# Designing a minibinder for a NifU N-terminal domain protein

The target is a NifU N-terminal domain-containing protein from Pseudomonadota, a member of a family involved in iron-sulfur cluster assembly.

Target sequence: MDYESEVKQRFLSPNRVKSFEEGIAGVVSGESSDRTLNVWVRFQVQVINGLIRTIRFNVYGCPYTVAAVDWAAEWLEGRETGALLDLGMIDRRKELGVPVDRLGKLLLIEDAAAACQKKLERLTTQDGN

Starting binder, a 76-residue miniprotein: MDFEKMTADELIDLIMEYLKDAPEAGEIRAELEEYARTSPDGKEFLTYLAAGLVIYGPPVSLEERVQYFKNFMAEN

Predicted structure:
């Protein structure tokens, strides 16, 4: 096993891996999975005044995938909800040291974030909020 | 929890806490013990597997945790 230091640190010591309690206001959930890639990613995003106040995740995948999800959560926190569509995980691959043969797993992370944004858009469209 | 400070035996016990109800539990434990004895990277391998199950395993089913173990072994 020879993971880069950042991947190791994010995998062994995460601080955003948990679920929100039921009934917390402003929380939406989005997820993606692929049985062939053996990946499941779920984001839960608490949005207040158009900003991502808190983001938490669950993930099933290799240490590279987990580290990428953790990085994405860290990057998204504090940003406007539009950032859920702007992760650019392929461009981030080199920064995280993710091997080229793992790129499909990174796209699943973008899908999970996009699922969150889709739910947010549905709520604002339906309620006019 | 500091997985890197745990012994191989402690890591195996911890892994099995998350897999113990599987029909394959005895085979899984034997495989982990064999890997720890025969692999130069055995403790590091157990560290990542234990962390994977403890941190990321609780929301998923026992069947999915067993599949995680199998995928992890196959990659190494």
């Amino acid at each position: 096993m020879d993971y880069e230091s950042e991947v190791k640190q994010r995998f062994l010591s995460p601080n955003r891996v948990k679920s929100f309690e039921e009934g917390i206001a402003g929380v939406v959930s989005g997820e993606s999975s692929d049985r062939t890639l053996n990946v499941w990613v779920r984001f839960q995003v608490q949005v207040i005044n158009g900003l991502i106040r808190t983001i938490r995740f669950n993930v099933y995948g290799c240490p590279y995938t987990v580290a990428a999800v953790d990085w994405a959560a860290e990057w998204l926190e504090g940003r406007e909800t539009g950032a859920l569509l702007d992760l650019g995980m392929i461009d981030r691959r080199k920064e995280l040291g993710v091997p080229v043969d793992r790129l499909g797993k990174l796209l699943l992370i973008e899908d999970a974030a996009a699922a969150c944004q889709k739910k947010l858009e549905r709520l604002t469209t339906q309620d006019g909020n | 929890m500091d997985f890197e400070k745990m012994t191989a035996d402690e890591l195996i016990d911890l892994i099995m806490e998350y897999l113990k109800d599987a029909p394959e539990a005895g085979e899984i434990r034997a495989e982990l013990e064999e890997y720890a004895r025969t692999s130069p990277d055995g403790k590091e391998f157990l560290t990542y597997l234990a962390a994977g199950l403890v941190i990321y395993g609780p929301p998923v089913s026992l069947e999915e945790r067993v599949q995680y173990f199998k995928n992890f072994m196959a990659e190494n």

The site on the target includes a helix carrying Lys8, Phe11 and Leu12, with Met1, Tyr3, Pro14 and Val17 in nearby loops. Beside it lie the strand residues Asn38, Trp40, Asn58, Val59 and Tyr60, and the helical residues Pro63, Val66 and Lys105. The binder meets this surface mainly through its third and fourth helices and the loop between them.

All structures and binding effects here are computed, and none has been measured in a laboratory. Each trial mutates the working design, meaning the best one so far, and is compared with it.

## Trial 1: I55M

Ile55, in the binder's third helix, rests against the target's Leu12, Pro14 and Val17. What happens when an unbranched methionine takes its place?

Prediction: The mutant is predicted to bind worse, so Ile55 stays. Methionine keeps Leu12 and Pro14 but loses Val17. A branched, less flexible side chain probably fits this hydrophobic patch more closely.

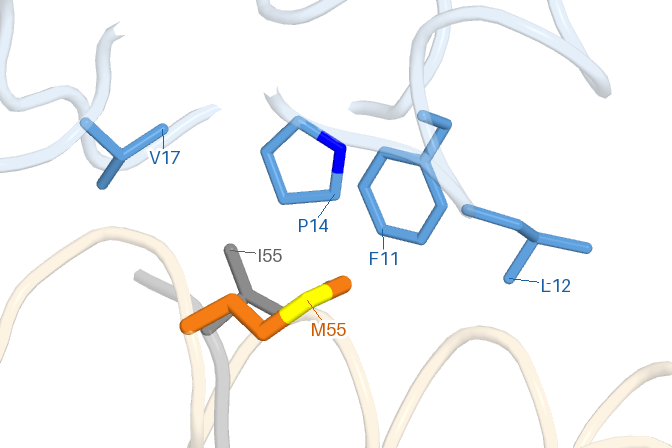
I55M beside the target's Phe11, Leu12, Pro14 and Val17, with the old side chain gray, the new one orange and target residues blue. In every panel, a dashed line is a polar contact in that particular model; the text goes by what most predictions agree on, which may be fewer bonds.

## Trial 2: N71D

Asn71, in the binder's fourth helix, only grazes the target's Asn38 and Tyr60. Does a negative charge here make a difference?

Prediction: The mutation is predicted to be neutral and is not kept. Aspartate forms a hydrogen bond to Asn38, but the cost of drawing a charged group away from water may offset it.

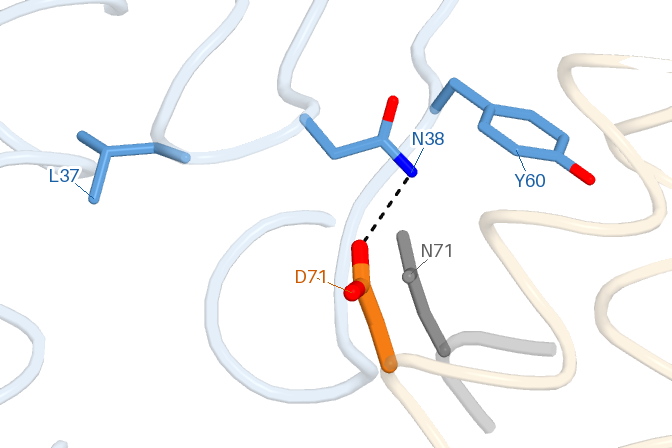
N71D with the target's Leu37, Asn38 and Tyr60.

## Trial 3: N76A

The binder's last residue, Asn76, lies against the target's Met1. What does trimming it to alanine do?

Prediction: This is predicted to be harmless, though with no gain the working design stays as it is. Alanine has no lasting contact with the target. Elsewhere, binder Tyr68 gains a hydrogen bond to the target's Gly61 backbone, while binder Ile55 slips off Leu12 and Val17. A contact between chain ends, which are often mobile, may be worth little.

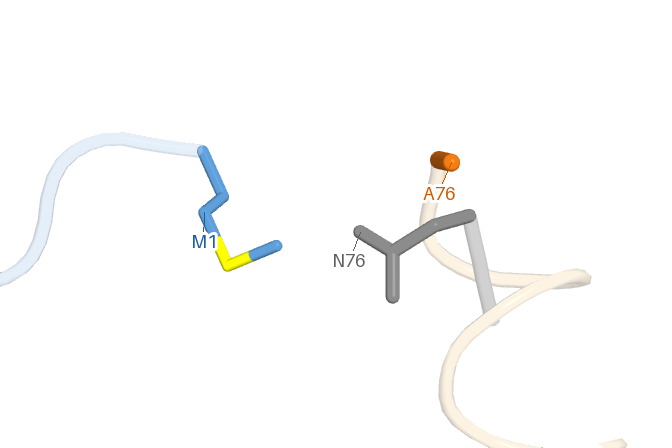
N76A with the target's Met1.

## Trial 4: Y48F

Tyr48, in the binder's third helix, sits among the target's Met1, Tyr3, Lys8, Phe11 and Leu12. How does the design respond to losing the hydroxyl?

Prediction: Y48F is predicted to be beneficial and enters the working design. The ring trades Leu12 for Pro63 and keeps its other neighbors, and binder Tyr68 gains a hydrogen bond to the Gly61 backbone. The hydroxyl had no hydrogen bond to the target, so this largely hydrophobic pocket probably prefers a nonpolar group.

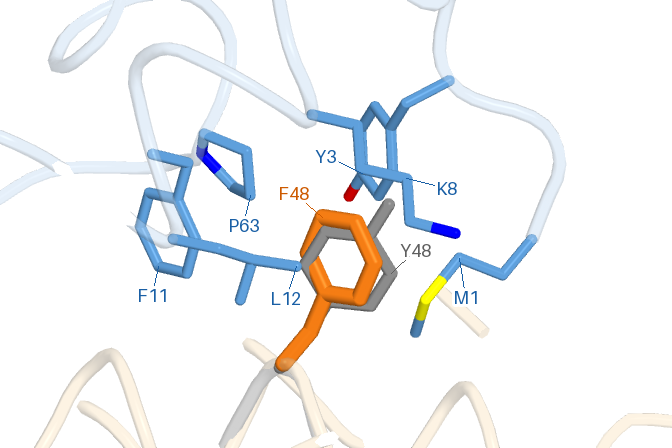
Y48F among the target's Met1, Tyr3, Lys8, Phe11, Leu12 and Pro63.

## Trial 5: E64N/F72M

Both positions are in the binder's fourth helix. Glu64 makes a backbone hydrogen bond with the target's Tyr60, and Phe72 touches Met1 and Pro63. How do asparagine and methionine compare?

Prediction: The pair is predicted to be harmful and is dropped. Asn64 lies against Tyr60 without the hydrogen bond, while Met72 leaves Met1 and only skims Pro63. The bond from binder Tyr68 to Gly61 also disappears. Losing the ring at 72 is a plausible cause, but the two mutations cannot be separated.

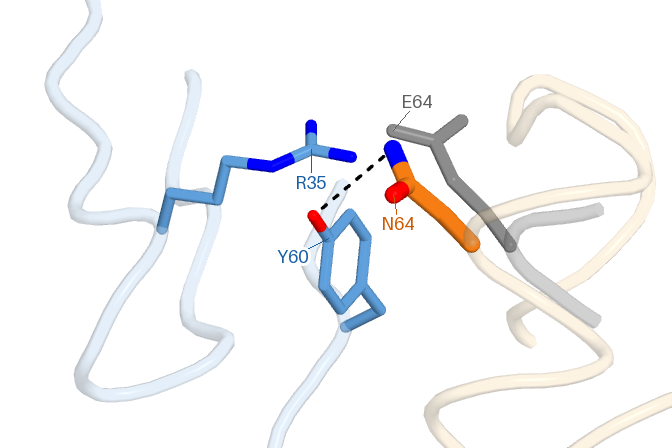
E64N with the target's Arg35 and Tyr60.

## Trial 6: P59I/N71D

Pro59, in the loop after the binder's third helix, touches the target's Trp40, and Asn71 is still at the fringe of Asn38 and Tyr60. What follows when isoleucine and aspartate arrive together?

Prediction: This design is predicted to bind better, and both mutations are carried forward. Ile59 covers Asn58 as well as Trp40, and Asp71 hydrogen-bonds to Asn38 and Tyr60. The earlier neutral prediction for N71D hints that the larger hydrophobic side chain at 59 matters, but P59I is not tested alone and the two may cooperate.

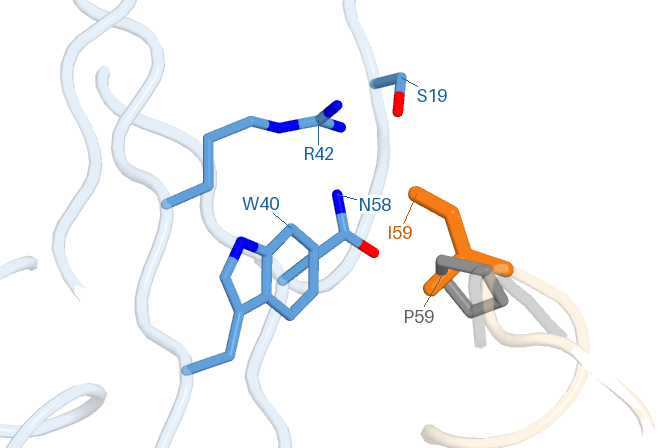
P59I with the target's Ser19, Trp40, Arg42 and Asn58.

## Trial 7: Y56W

Tyr56, in the binder's third helix, hydrogen-bonds to the backbone of the target's Phe11 and nestles among Phe11, Val17, Val59 and Val66. What does a larger aromatic side chain do here?

Prediction: Tryptophan is predicted to be strongly deleterious, and Tyr56 remains. The new ring lies against Tyr60 and Gly61 instead, giving up both the pocket and the hydrogen bond. It is probably too bulky for the space tyrosine fills.

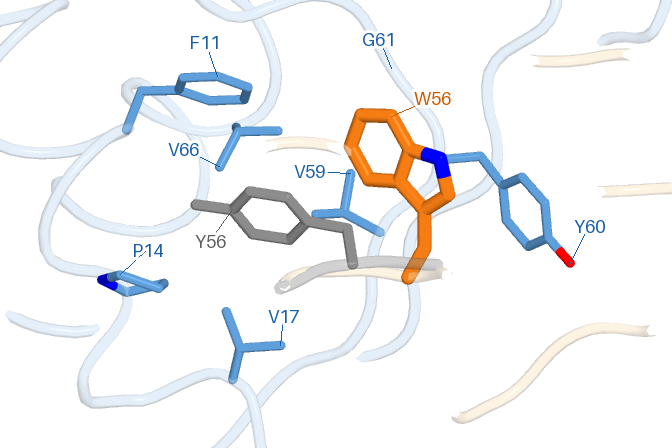
Y56W with the target's Phe11, Pro14, Val17, Val59, Tyr60, Gly61 and Val66.

## Trial 8: Y56G

The same binder tyrosine, with its hydrogen bond to the target's Phe11 and its hydrophobic neighbors, now becomes glycine. What is the effect of having no side chain?

Prediction: The mutant is predicted to bind far worse and is discarded. Gly56 makes only faint contact with Val59 and Tyr60, and glycine may also loosen the helix. Both substitutions at 56 vacate the pocket and lose the hydrogen bond, suggesting that tyrosine's size and hydroxyl are well matched to it.

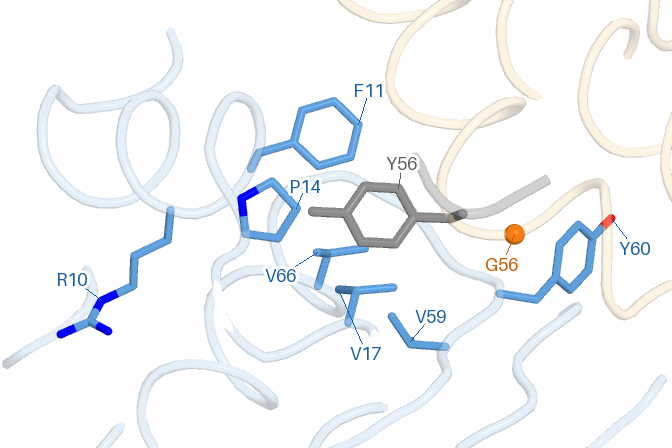
Y56G with the target's Arg10, Phe11, Pro14, Val17, Val59, Tyr60 and Val66.

## Trial 9: F48K

Binder Phe48 is surrounded by the target's Met1, Tyr3, Lys8, Phe11 and Pro63. How does lysine, a long chain with a charged tip, fare there?

Prediction: F48K is predicted to be very harmful, so Phe48 stays. The ring's contacts vanish, and the new positive charge sits close to the target's Lys8. Binder Glu4 also loses its salt bridge to that lysine. Repulsion and lost hydrophobic packing probably both contribute.

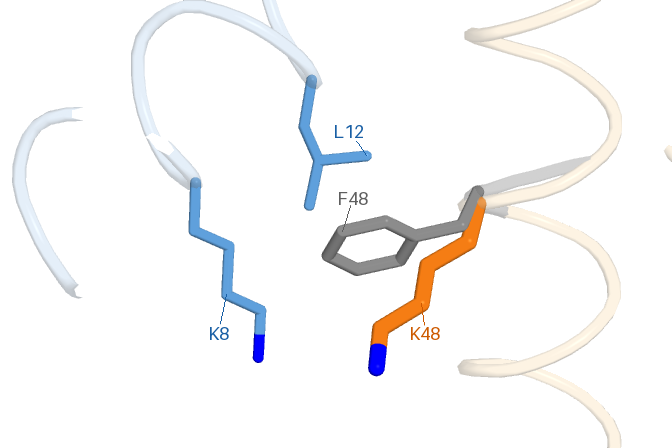
F48K near the target's Lys8 and Leu12, with the old binder overlaid on the new pose.

## Trial 10: E4W/Q67L

Glu4, in a loop near the binder's N-terminus, forms a salt bridge with the target's Lys8 and touches Leu12. Gln67, in the fourth helix, brushes Tyr60. What if both become hydrophobic?

Prediction: Binding is predicted to be much worse, and neither mutation is kept. Trp4 retains Leu12 but cannot form the salt bridge, and Leu67 only grazes Asn38. Binder Glu44 pairs with Lys8 instead, while binder Phe48 loses Tyr3 and Pro63. The lost charge and disturbed pocket could explain the result, though neither mutation can be singled out.

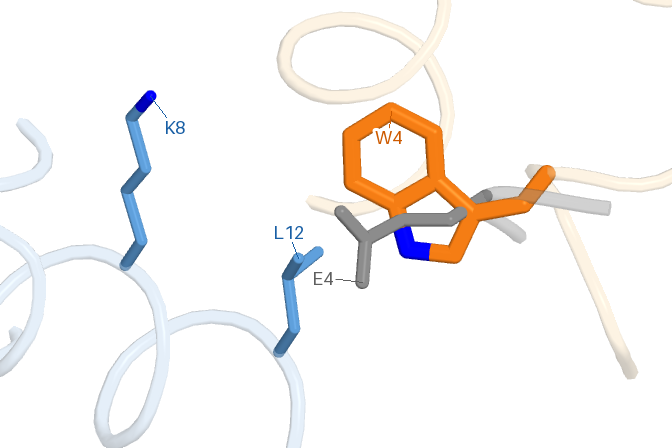
E4W with the target's Lys8 and Leu12.

## Trial 11: V60F

Val60, in the loop between the binder's third and fourth helices, has no persistent target contact in the working design. What does phenylalanine do in its place?

Prediction: The mutation is predicted to be helpful and joins the working design. Phe60 lies against the target's Val59 and Tyr60. Binder Gln67 gains a backbone hydrogen bond with that tyrosine, although binder Asp71 loses its bond to Asn38. The ring probably buries hydrophobic surface that valine is too short to cover.

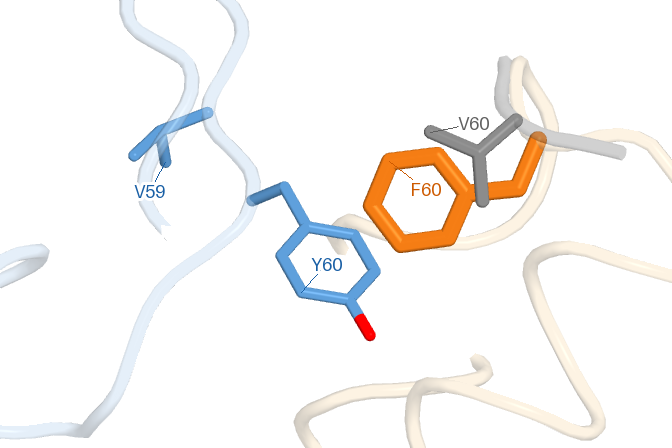
V60F with the target's Val59 and Tyr60.

## Trial 12: F48M/E75D

Binder Phe48 contacts the target's Met1, Tyr3, Lys8, Phe11 and Pro63, while Glu75 in the fourth helix forms a salt bridge with Lys105. How do a flexible hydrophobic chain and a shorter acid compare?

Prediction: Together they are predicted to be neutral, and the working design is unchanged. Met48 occupies much the same pocket, exchanging Met1 for Leu12. Asp75 loses the salt bridge and has only slight contact with Cys62 and Arg102. Unless opposing effects cancel, the pocket seems to accept a nonaromatic hydrophobic residue, and the Lys105 bridge seems dispensable.

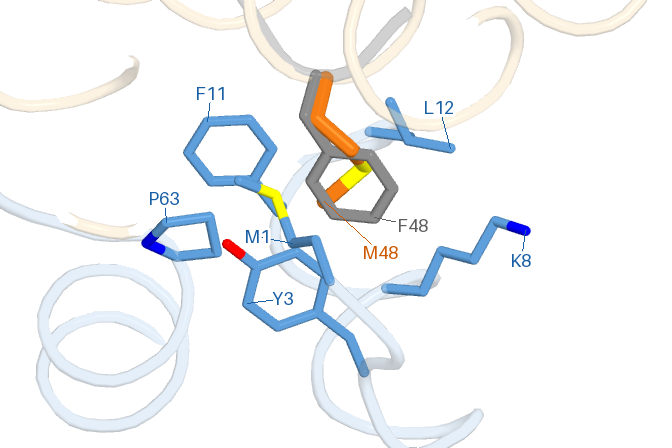
F48M among the target's Met1, Tyr3, Lys8, Phe11, Leu12 and Pro63.

## Trial 13: E64I

In the working design, binder Glu64 now only brushes the target's Tyr60. Does isoleucine change the outcome?

Prediction: Predicted binding is about the same, so Glu64 stays. Ile64 settles against Tyr60, but binder Phe60 shifts from Val59 to Trp40, and binder Tyr68 loses its hydrogen bond to Gly61. The gains and losses may balance.

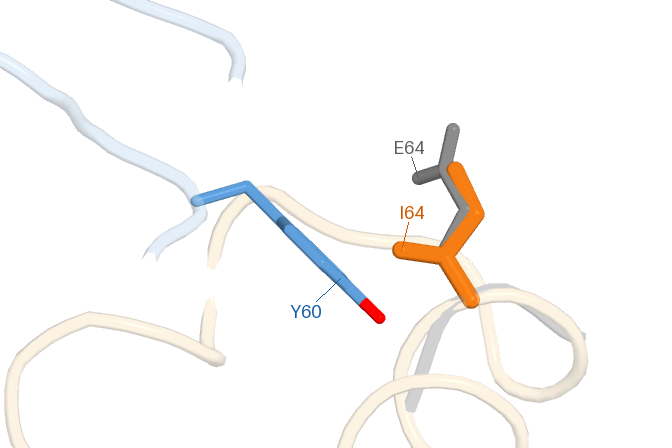
E64I with the target's Tyr60.

## Trial 14: E64T/Q67M

Binder Glu64 lightly touches the target's Tyr60, and binder Gln67 makes a backbone hydrogen bond with it. What do threonine and methionine bring?

Prediction: The pair is predicted to be harmless but no better, and is not adopted. Both new side chains contact Tyr60, and the hydrogen bond survives. Meanwhile, binder Phe45, Phe48 and Phe72 all lose touch with the target's Met1, which may offset any benefit.

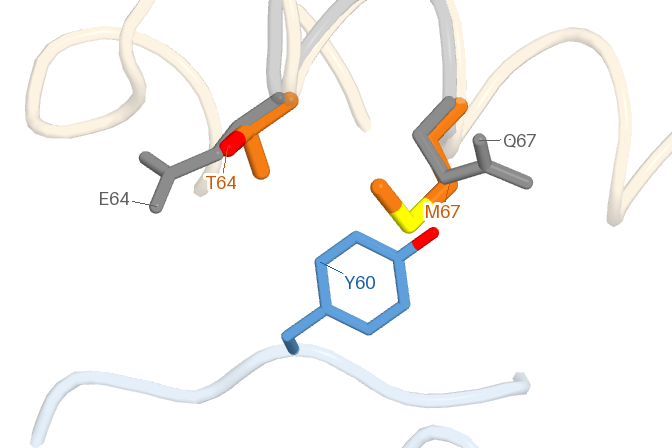
E64T/Q67M with the target's Tyr60.

## Trial 15: E4D

Binder Glu4 lies along the target's Lys8 and Leu12 and forms a salt bridge with the lysine. What happens when the acid is one carbon shorter?

Prediction: E4D is predicted to be neutral, and Glu4 is retained. Aspartate keeps the salt bridge but gives up the side-chain packing, which suggests that charge matters more than length here.

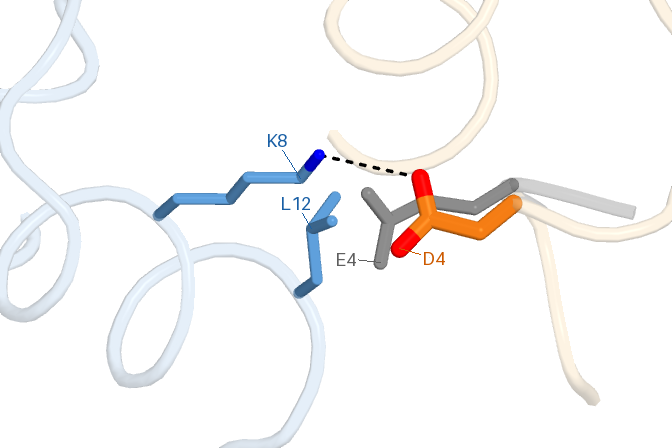
E4D with the target's Lys8 and Leu12.

## Trial 16: A51W

Ala51, in the binder's third helix, sits against the target's Phe11. How does the much larger tryptophan fare?

Prediction: It is predicted to be highly deleterious, so Ala51 stays. Trp51 reaches Leu12 and Pro14 as well as Phe11, but binder Glu4 loses its hold on Lys8 and Leu12, with binder Glu44 taking over the salt bridge. The bulky ring probably crowds a close-fitting region, at a cost its added contacts do not repay.

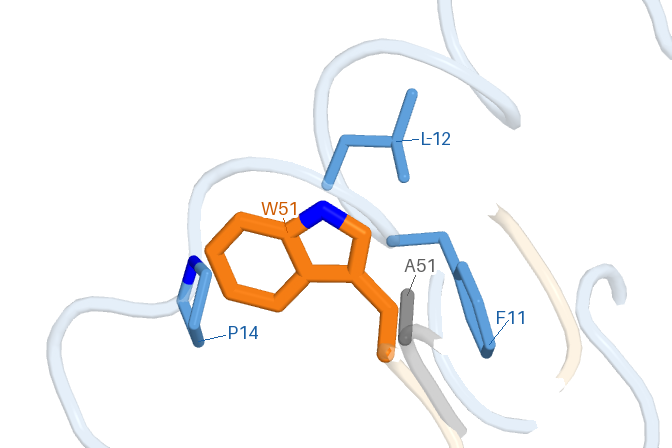
A51W with the target's Phe11, Leu12 and Pro14.

## The final design

The best design overall carries Y48F/P59I/V60F/N71D. It is predicted to bind far better than the starting binder, and its interface is modelled with confidence.

Final sequence: MDFEKMTADELIDLIMEYLKDAPEAGEIRAELEEYARTSPDGKEFLTFLAAGLVIYGPIFSLEERVQYFKDFMAEN

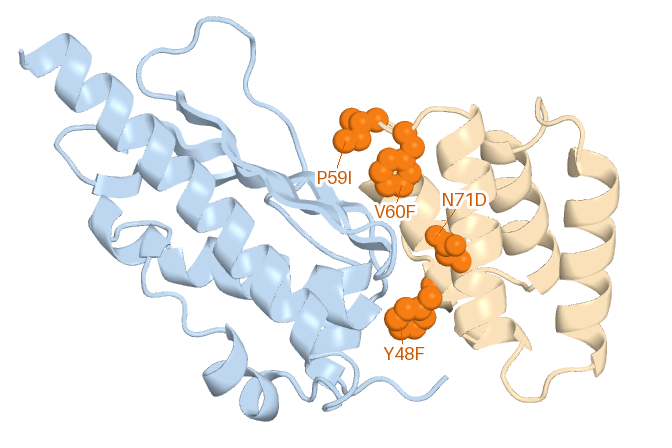
The final complex, with the target pale blue, the binder pale orange and side chains that differ from the start shown as orange spheres.

## What this target wants from a binder

The predictions favor a closely fitted hydrophobic face on the binder's third helix, centered on the target's Phe11. Binder position 48 wants a nonpolar side chain: phenylalanine is preferred to tyrosine, and methionine appears tolerated. Position 56 wants tyrosine, which fills its pocket and hydrogen-bonds to the target's backbone. Branched isoleucine suits 55, and small alanine suits 51.

Along the target's strands, the predictions favor phenylalanine at binder position 60, against Val59 and Tyr60. They also favor Ile59 against the target's Trp40 and Asn58, together with Asp71 bonding to its Tyr60. An acid of either length at binder position 4 complements the target's Lys8. Binder Tyr68 and Phe72 add contacts from the fourth helix, though neither is tested alone, while positions 64 and 76 seem more forgiving.

The changes to avoid, by these predictions, are lysine at 48 beside the target's Lys8, tryptophan at 51 or 56, glycine at 56 and methionine at 55, along with the pairs E4W/Q67L and E64N/F72M. A new contact appears most useful when it leaves the existing fit intact.